# Side-chain edits at a nanobody interface with the copper chaperone CopZ

The starting design was a 120-residue nanobody modelled against CopZ, a copper chaperone from the Terrabacteria group. All structures and effects on binding described here came from calculation rather than experiment.

Target sequence: MRVRLQLAGMSCQHCVRAVTQALQGIAGVHAAEVSLEPQEAWVDYDPDQASLEAMRAAVEAEGYQVVAVDPVEG

Starting design: QVQLVESGGGLVQPGGSLRLSCAASGFPFKYYIMSWVRQAPGEGFEWVSSIYPSGRTDDGDSAKGRFTTSRDDAKNTLYLQMSNLQPEDTGVYYCATTARYGGRYSFHSWGQGTQVTVSS

The two are predicted to dock like this:
């Protein structure tokens, strides 16, 4: 399953790496691709193991915000 | 932000037991795969075990049958119960945040480690 997270609060490549590692550490996340322009993350995950709550918690623990969530499969 | 502090290491005789702890903070521990990794003197890092939020464990060859990994999500703490320790188990033991990709574990953040020494 794949989701796009719209992010806020990131200002540099160090932020990108921090958010990437935070998302990749969640059980059930297979891949996370984070960018600054646009501020977003594309997350490939197993919905039986990982949740949007876990992703939001991980991003917020790094000091940033998830401002919207867009399911890719629609 | 991720902070991991290992403790419980020490000197034990062959055949002895030891329980290691890892206090975690700065991330939502309950959602994460966590791992124990060790490094013997003059050696590279060796994966010991991993534990999922469900409590499911995956053990390396060195841990199989002798070590038990557990977690307490209410206390944000990871544990390693080691038994029947041998001199080959001597090393620094680290806990680490973990990702799984392509059937392999990778370790992102880890602590300073705790020393385990097995000798008579």
């Amino acid at each position: 399953m794949r989701v796009r997270l719209q992010l806020a609060g990131m200002s540099c490549q160090h932020c990108v790496r921090a958010v990437t590692q935070a998302l990749q550490g969640i059980a059930g996340v297979h891949a996370a691709e984070v960018s600054l322009e646009p501020q977003e993350a594309w997350v490939d995950y197993d919905p039986d193991q990982a949740s949007l709550e876990a992703m939001r918690a991980a991003v917020e623990a790094e000091g940033y915000q998830v401002v919207a969530v867009d399911p890719v499969e629609g | 932000q991720v902070q991991l502090v290992e403790s419980g290491g020490g000197l034990v005789q062959p055949g002895g037991s030891l329980r290691l702890s890892c206090a975690a903070s700065g991330f939502p521990f309950k959602y994460y795969i966590m791992s124990w990794v060790r490094q013997a003197p003059g050696e590279g890092f060796e994966w010991v075990s991993s534990i999922y939020p469900s409590g499911r464990t995956d053990d390396g060859d060195s841990a199989k049958g002798r070590f038990t990994t557990s977690r307490d999500d209410a206390k944000n703490t990871l544990y390693l119960q080691m038994s029947n320790l041998q001199p080959e188990d001597t090393g620094v033991y680290y806990c680490a945040t973990t990702a799984r990709y392509g059937g392999r574990y990778s370790f992102h953040s880890w602590g300073q480690g705790t020393q385990v020494t097995v000798s008579s």

Numbering runs sequentially along each chain rather than by an antibody scheme. The binder's CDR1 lay across two target helices and an adjoining loop. Its P28 rested on target A57 and A58, while Y31 lay against target E53 and A54, hydrogen-bonding to E53 and, backbone to backbone, to A27. Binder Y32 covered target G25 and I26 and hydrogen-bonded to the backbone of A22, and binder I33 met target A27 and formed a backbone hydrogen bond with G25. From CDR2, P53 also touched target A27. In CDR3, A99 contacted target Q24, and H108 target Q21 and Q24. Edits below always refer to the binder, and each mutant was built from, and compared with, the current lead.

(1) The first mutant, F27S/P28I/Y31K, altered three CDR1 residues: F27 had grazed target A61, P28 had rested on A57 and A58, and Y31 had engaged A27, E53 and A54. When these edits were introduced, predicted binding was greatly weakened. No reliable pose emerged. Lysine might in principle pair with target E53, but two aromatic rings and a rigid proline were lost together, and their effects could not be separated.

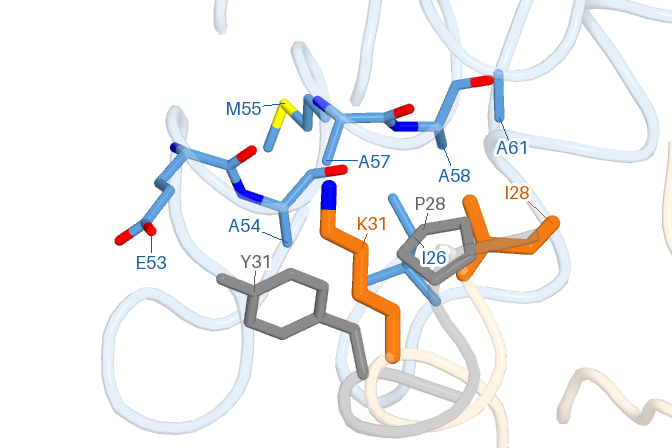
Y31K and P28I overlaid on the earlier pose near target E53, A54, A57 and A58, with old side chains gray, new ones orange and target residues blue. These views use one predicted model apiece and draw its polar contacts as dashes; the discussion ignores those that don't recur across predictions.

(2) R100T replaced a CDR3 arginine that only brushed target V29 and H30. In silico, the edit raised affinity, and this mutant became the current lead. Threonine kept the same faint contacts, so these did not explain the gain. A long, positively charged side chain may have been unwelcome at this edge of the site.

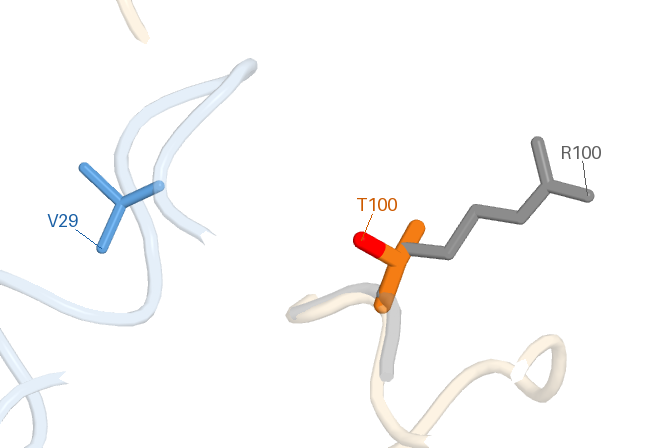
R100T beside target V29.

(3) Y32F removed the hydroxyl from the CDR1 ring that covered target G25 and I26 and hydrogen-bonded to the A22 backbone. The predicted outcome was a loss of binding, and the edit was set aside. Phenylalanine still lay against all three residues but could not form the hydrogen bond, which was probably useful in this background.

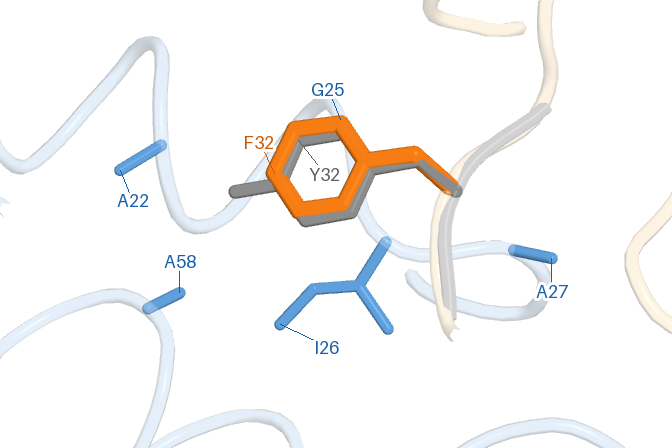
Y32F among target A22, G25 and I26.

(4) P28K/Y31V/A99H changed the proline on target A57 and A58, the tyrosine on E53 and A54, and the CDR3 alanine on Q24. Carrying these edits, the binder was expected to attach far less firmly, and it could not be placed with confidence. A charge facing alanines, a valine too short to replace a ring, or crowding at target Q24 could each have contributed.

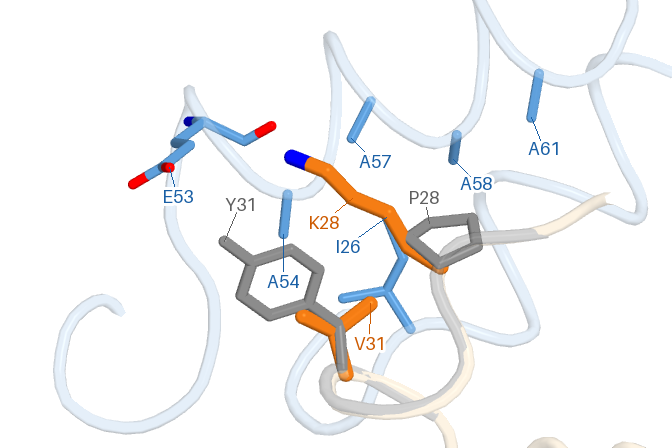
Y31V and P28K overlaid on the earlier pose near target E53, A54, A57 and A58.

(5) P28V/Y32F/I33F stayed within CDR1, at residues that had contacted target A57 and A58, the stretch from A22 to I26, and A27, respectively. When the three edits were made, modelled binding fell steeply, leaving no dependable pose. Y32F alone had cost less, suggesting a further penalty from losing the proline, enlarging residue 33, or both.

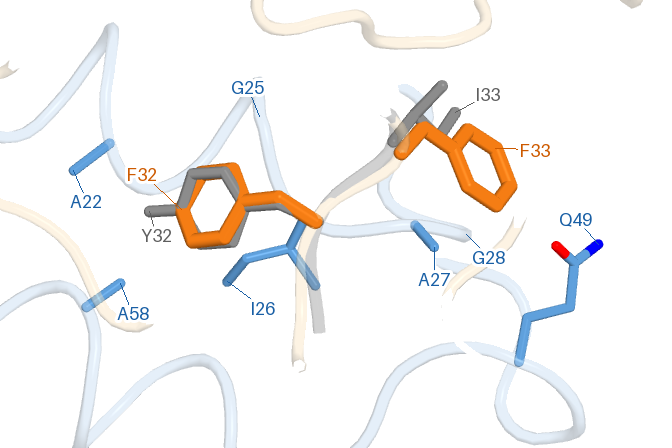
Y32F and I33F near target A22, G25, I26 and A27.

(6) Y31L exchanged the ring lying on target E53 and A54, and its hydrogen bond to E53, for a branched aliphatic side chain. In silico, this lowered affinity sharply, and the binding mode became uncertain. The single edit showed that hydrophobicity alone was insufficient here; leucine presumably could not reproduce the broad, flat face that tyrosine laid against the helix.

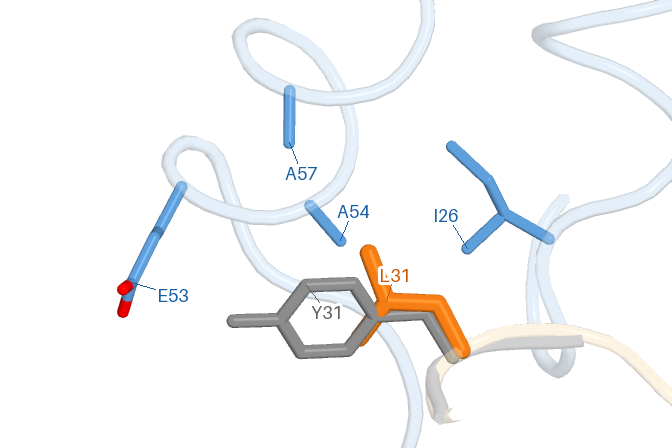
Y31L overlaid on the earlier pose beside target E53, A54 and A57.

(7) Y52M replaced a CDR2 tyrosine in marginal contact with target Q49. The computed outcome was a loss of binding, so the tyrosine was kept. Methionine made no lasting contact with the target. So light a touch hardly accounted for the loss, and the ring may also have supported the neighbouring binder loops.

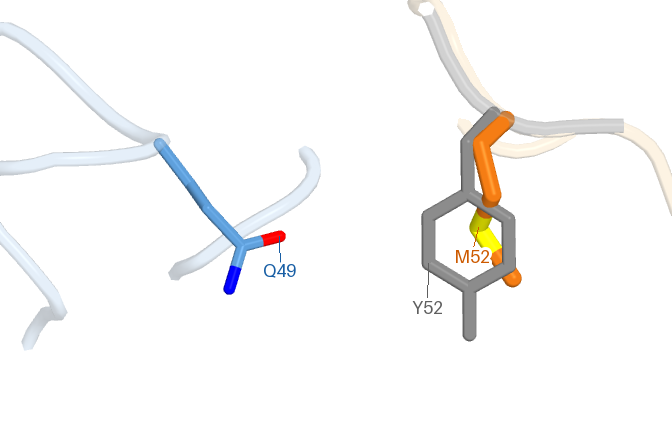
Y52M near target Q49.

(8) T100K put a positive charge where threonine had brushed target V29 and H30. With this edit, the binder was predicted to attach less firmly, and threonine stayed. Lysine found no steady partner, and binder H108 lost its contact with target Q21. Both lysine and arginine had now fared worse than threonine, suggesting that long cationic side chains suited this position poorly.

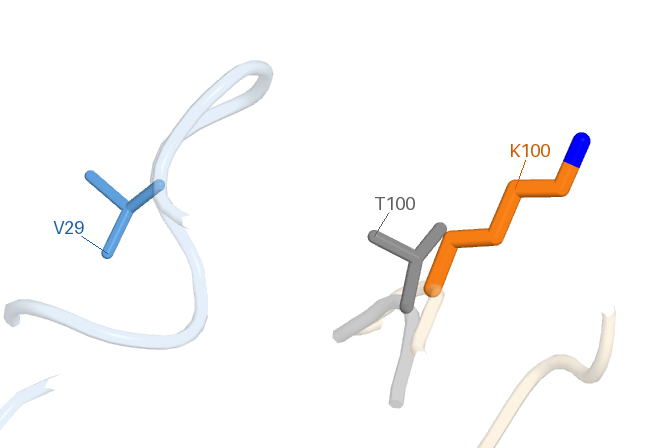
T100K beside target V29.

(9) Y31L/T98Y/Y101F combined leucine at the position facing target E53 and A54 with two CDR3 edits, where T98 had grazed target Q24 and G25 and Y101 had grazed H30. When they were introduced, predicted binding was severely weakened, with no credible pose. Y31L had done as much by itself, so the CDR3 edits evidently did not rescue it, and little else could be learned about them.

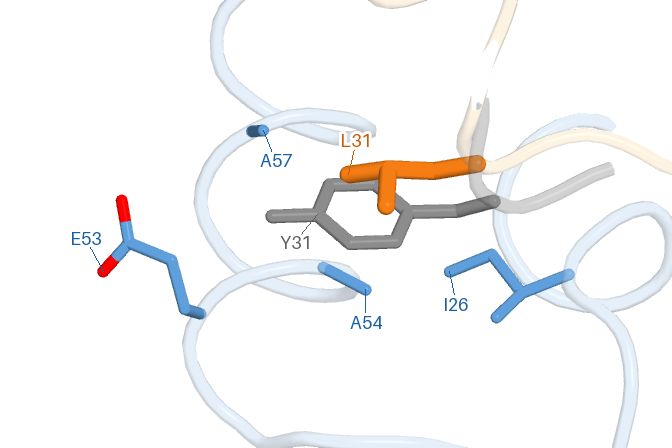
Y31L near target I26, E53, A54 and A57.

(10) Y31F/Y32F/Y101T removed the hydroxyls of the CDR1 tyrosines that hydrogen-bonded to target E53 and A22, and shortened the CDR3 residue grazing H30. In silico, the combination raised affinity, and it became the current lead. F31 lost the bond to target E53 but kept its packing and its backbone bond to A27. F32 lay on target A22, G25 and I26 and now reached A58, while T101 settled against Q24 and H30. Nonpolar rings plausibly suited this alanine-rich surface, and threonine may have fitted more closely at its polar edge. No edit could be credited individually, especially as Y32F alone had been unfavourable.

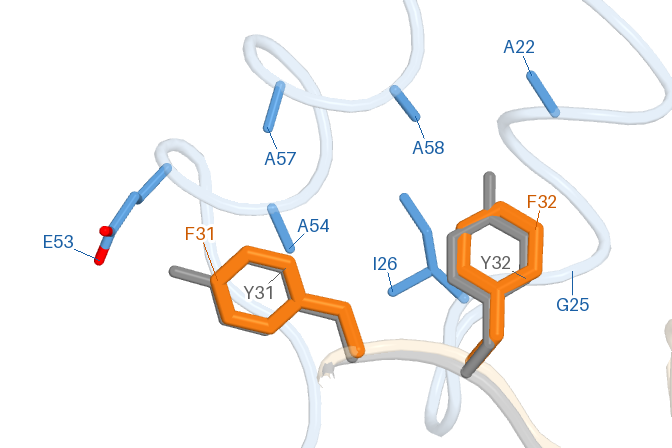
Y31F and Y32F against target A22, G25, I26, E53, A54 and A58.

(11) T100Y placed an aromatic ring where threonine was now lightly touching target Q24 and V29. The predicted outcome was a gain in binding, and the mutant took over as the current lead. Tyrosine brushed the same residues and also H30, too little to explain the gain fully. Its size suggested that the drawback of arginine and lysine had been charge or flexibility rather than bulk.

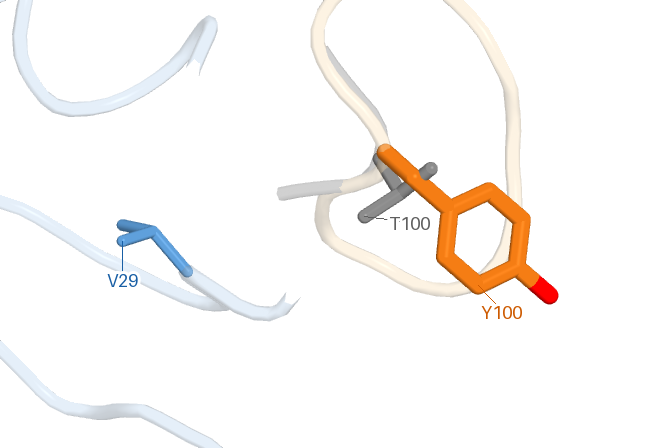
T100Y beside target V29.

(12) F31Y/I33S/Y105I restored the hydroxyl to the ring now covering target E53, A54 and A57, shrank the isoleucine that touched A27 and bonded to the G25 backbone, and changed a CDR3 tyrosine with no persistent target contact. Carrying these edits, the binder was expected to attach much less firmly, and its pose was unresolved. Tyrosine 31 had been tolerated earlier, so suspicion fell on lost nonpolar packing at position 33 or a disturbed CDR3.

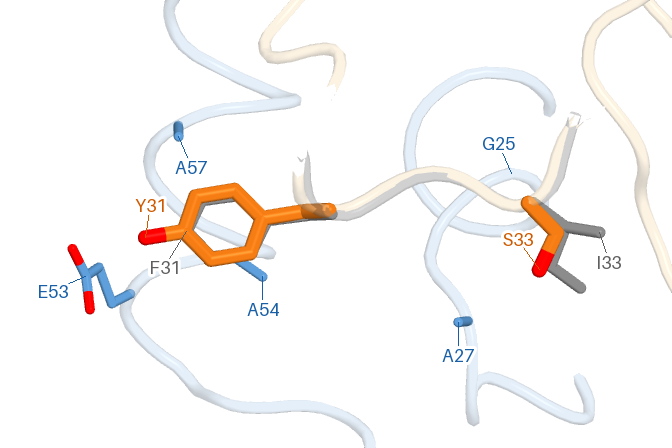
F31Y and I33S overlaid on the earlier pose near target G25, A27, E53, A54 and A57.

(13) F31Y/I33A/H108Y changed the same two CDR1 positions, facing target E53, A54 and A57 and target G25 and A27, along with the histidine on Q21 and Q24. When they were introduced, computed binding dropped markedly, and no trustworthy pose remained. Alanine, like serine, may have been too small to cover target A27, although neither was tried alone and the other edits could have contributed.

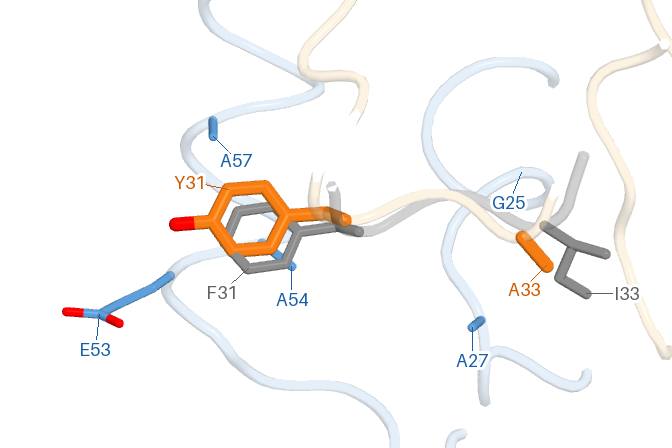
F31Y and I33A near target G25, A27, E53, A54 and A57.

(14) F31M substituted a flexible chain for the ring on target E53, A54 and A57. In silico, affinity fell substantially, and the complex had no well-defined arrangement. Together with Y31L, this pointed to a need for an aromatic ring at position 31, where only tyrosine and phenylalanine had supported a pose.

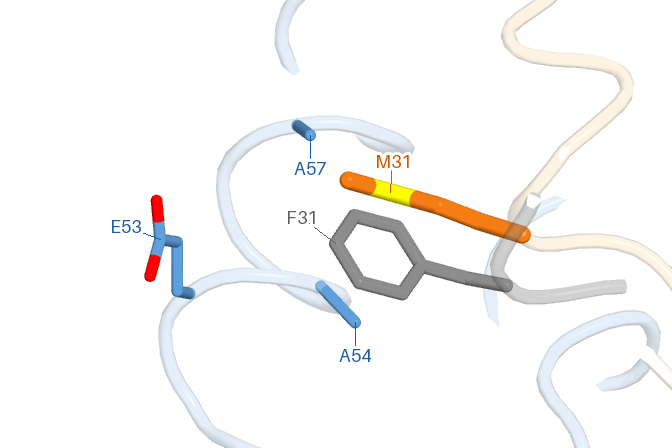
F31M beside target E53, A54 and A57.

(15) Y52D/A99F/Y100L altered the tyrosine grazing target A27 and Q49, the alanine against Q24, and the tyrosine brushing Q24, V29 and H30. The modelled outcome was a large loss of binding, without a reliable pose. Phenylalanine may have crowded the target helix at Q24, but two rings were also removed and a charge added, leaving the cause open.

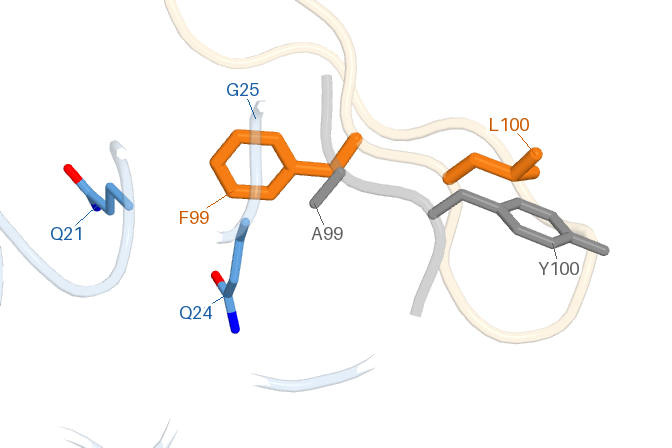
A99F and Y100L near target Q21, Q24 and G25.

(16) F32L replaced the ring that spanned target A22, G25, I26 and A58. With leucine there, the binder was predicted to attach far less firmly and could not be positioned with any certainty. Glycine leaves a helix backbone exposed, and a flat ring probably covered the surface at target G25 better than a shorter, branched side chain could.

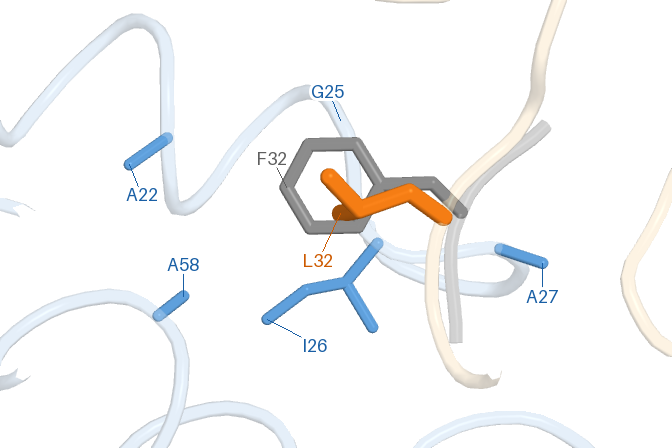
F32L among target A22, G25, I26 and A58.

(17) G26N/F32W/P53S changed the CDR1 glycine grazing target A61, the ring over G25 and I26, and the CDR2 proline on A27. When these edits were introduced, predicted binding was greatly weakened, and no convincing pose was found. Tryptophan may have been too large for the space between the helices, though replacing glycine or proline could equally have reshaped the binder's loops.

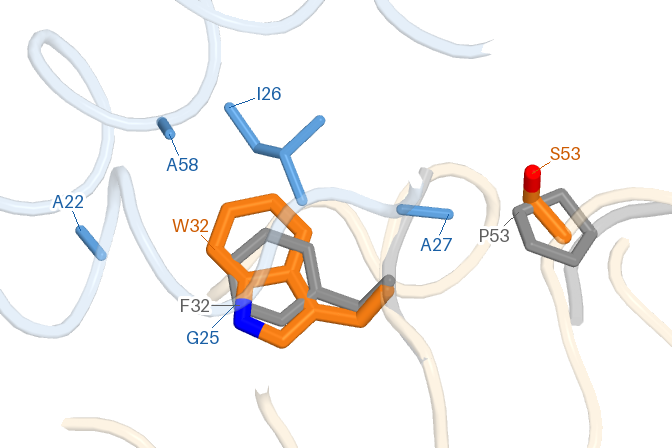
F32W and P53S overlaid on the earlier pose near target A22, G25, I26, A27 and A58.

The best design overall was mutant 11, which differed from the start by Y31F/Y32F/R100Y/Y101T. It was predicted to bind far better than the starting design, with a confidently modelled interface.

Final design: QVQLVESGGGLVQPGGSLRLSCAASGFPFKFFIMSWVRQAPGEGFEWVSSIYPSGRTDDGDSAKGRFTTSRDDAKNTLYLQMSNLQPEDTGVYYCATTAYTGGRYSFHSWGQGTQVTVSS

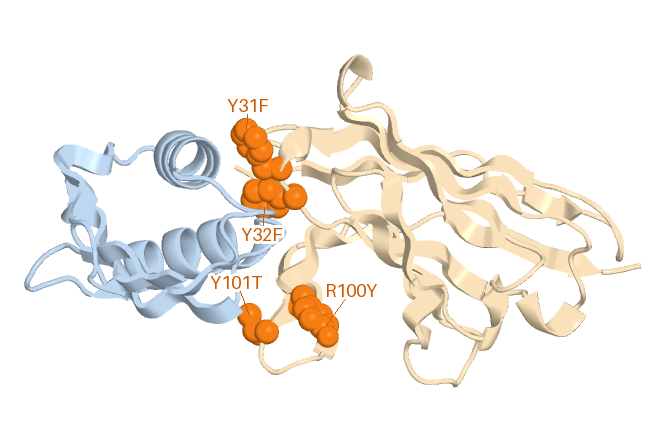
The whole final complex, with the target pale blue, the binder pale orange and the side chains that differ from the start as orange spheres.

Taken together, the predictions favoured two flat aromatic rings in CDR1, one at position 31 over target E53, A54 and A57 and one at position 32 over A22, G25, I26 and A58. Phenylalanine served at both when accompanied by T101 against target H30, and backbone hydrogen bonds from binder residues 31 and 33 to target A27 and G25 held the loop in register. Around this core lay nonpolar P28 on target A57 and A58, I33 and P53 on target A27, and small A99 with H108 against the helix bearing Q24. These five were changed only in combinations, so the case for keeping them was less direct. At the rim, the predictions favoured tyrosine at positions 52 and 100. They argued against leucine or methionine at 31, leucine at 32, removal of the hydroxyl at 32 on its own, and arginine or lysine at 100.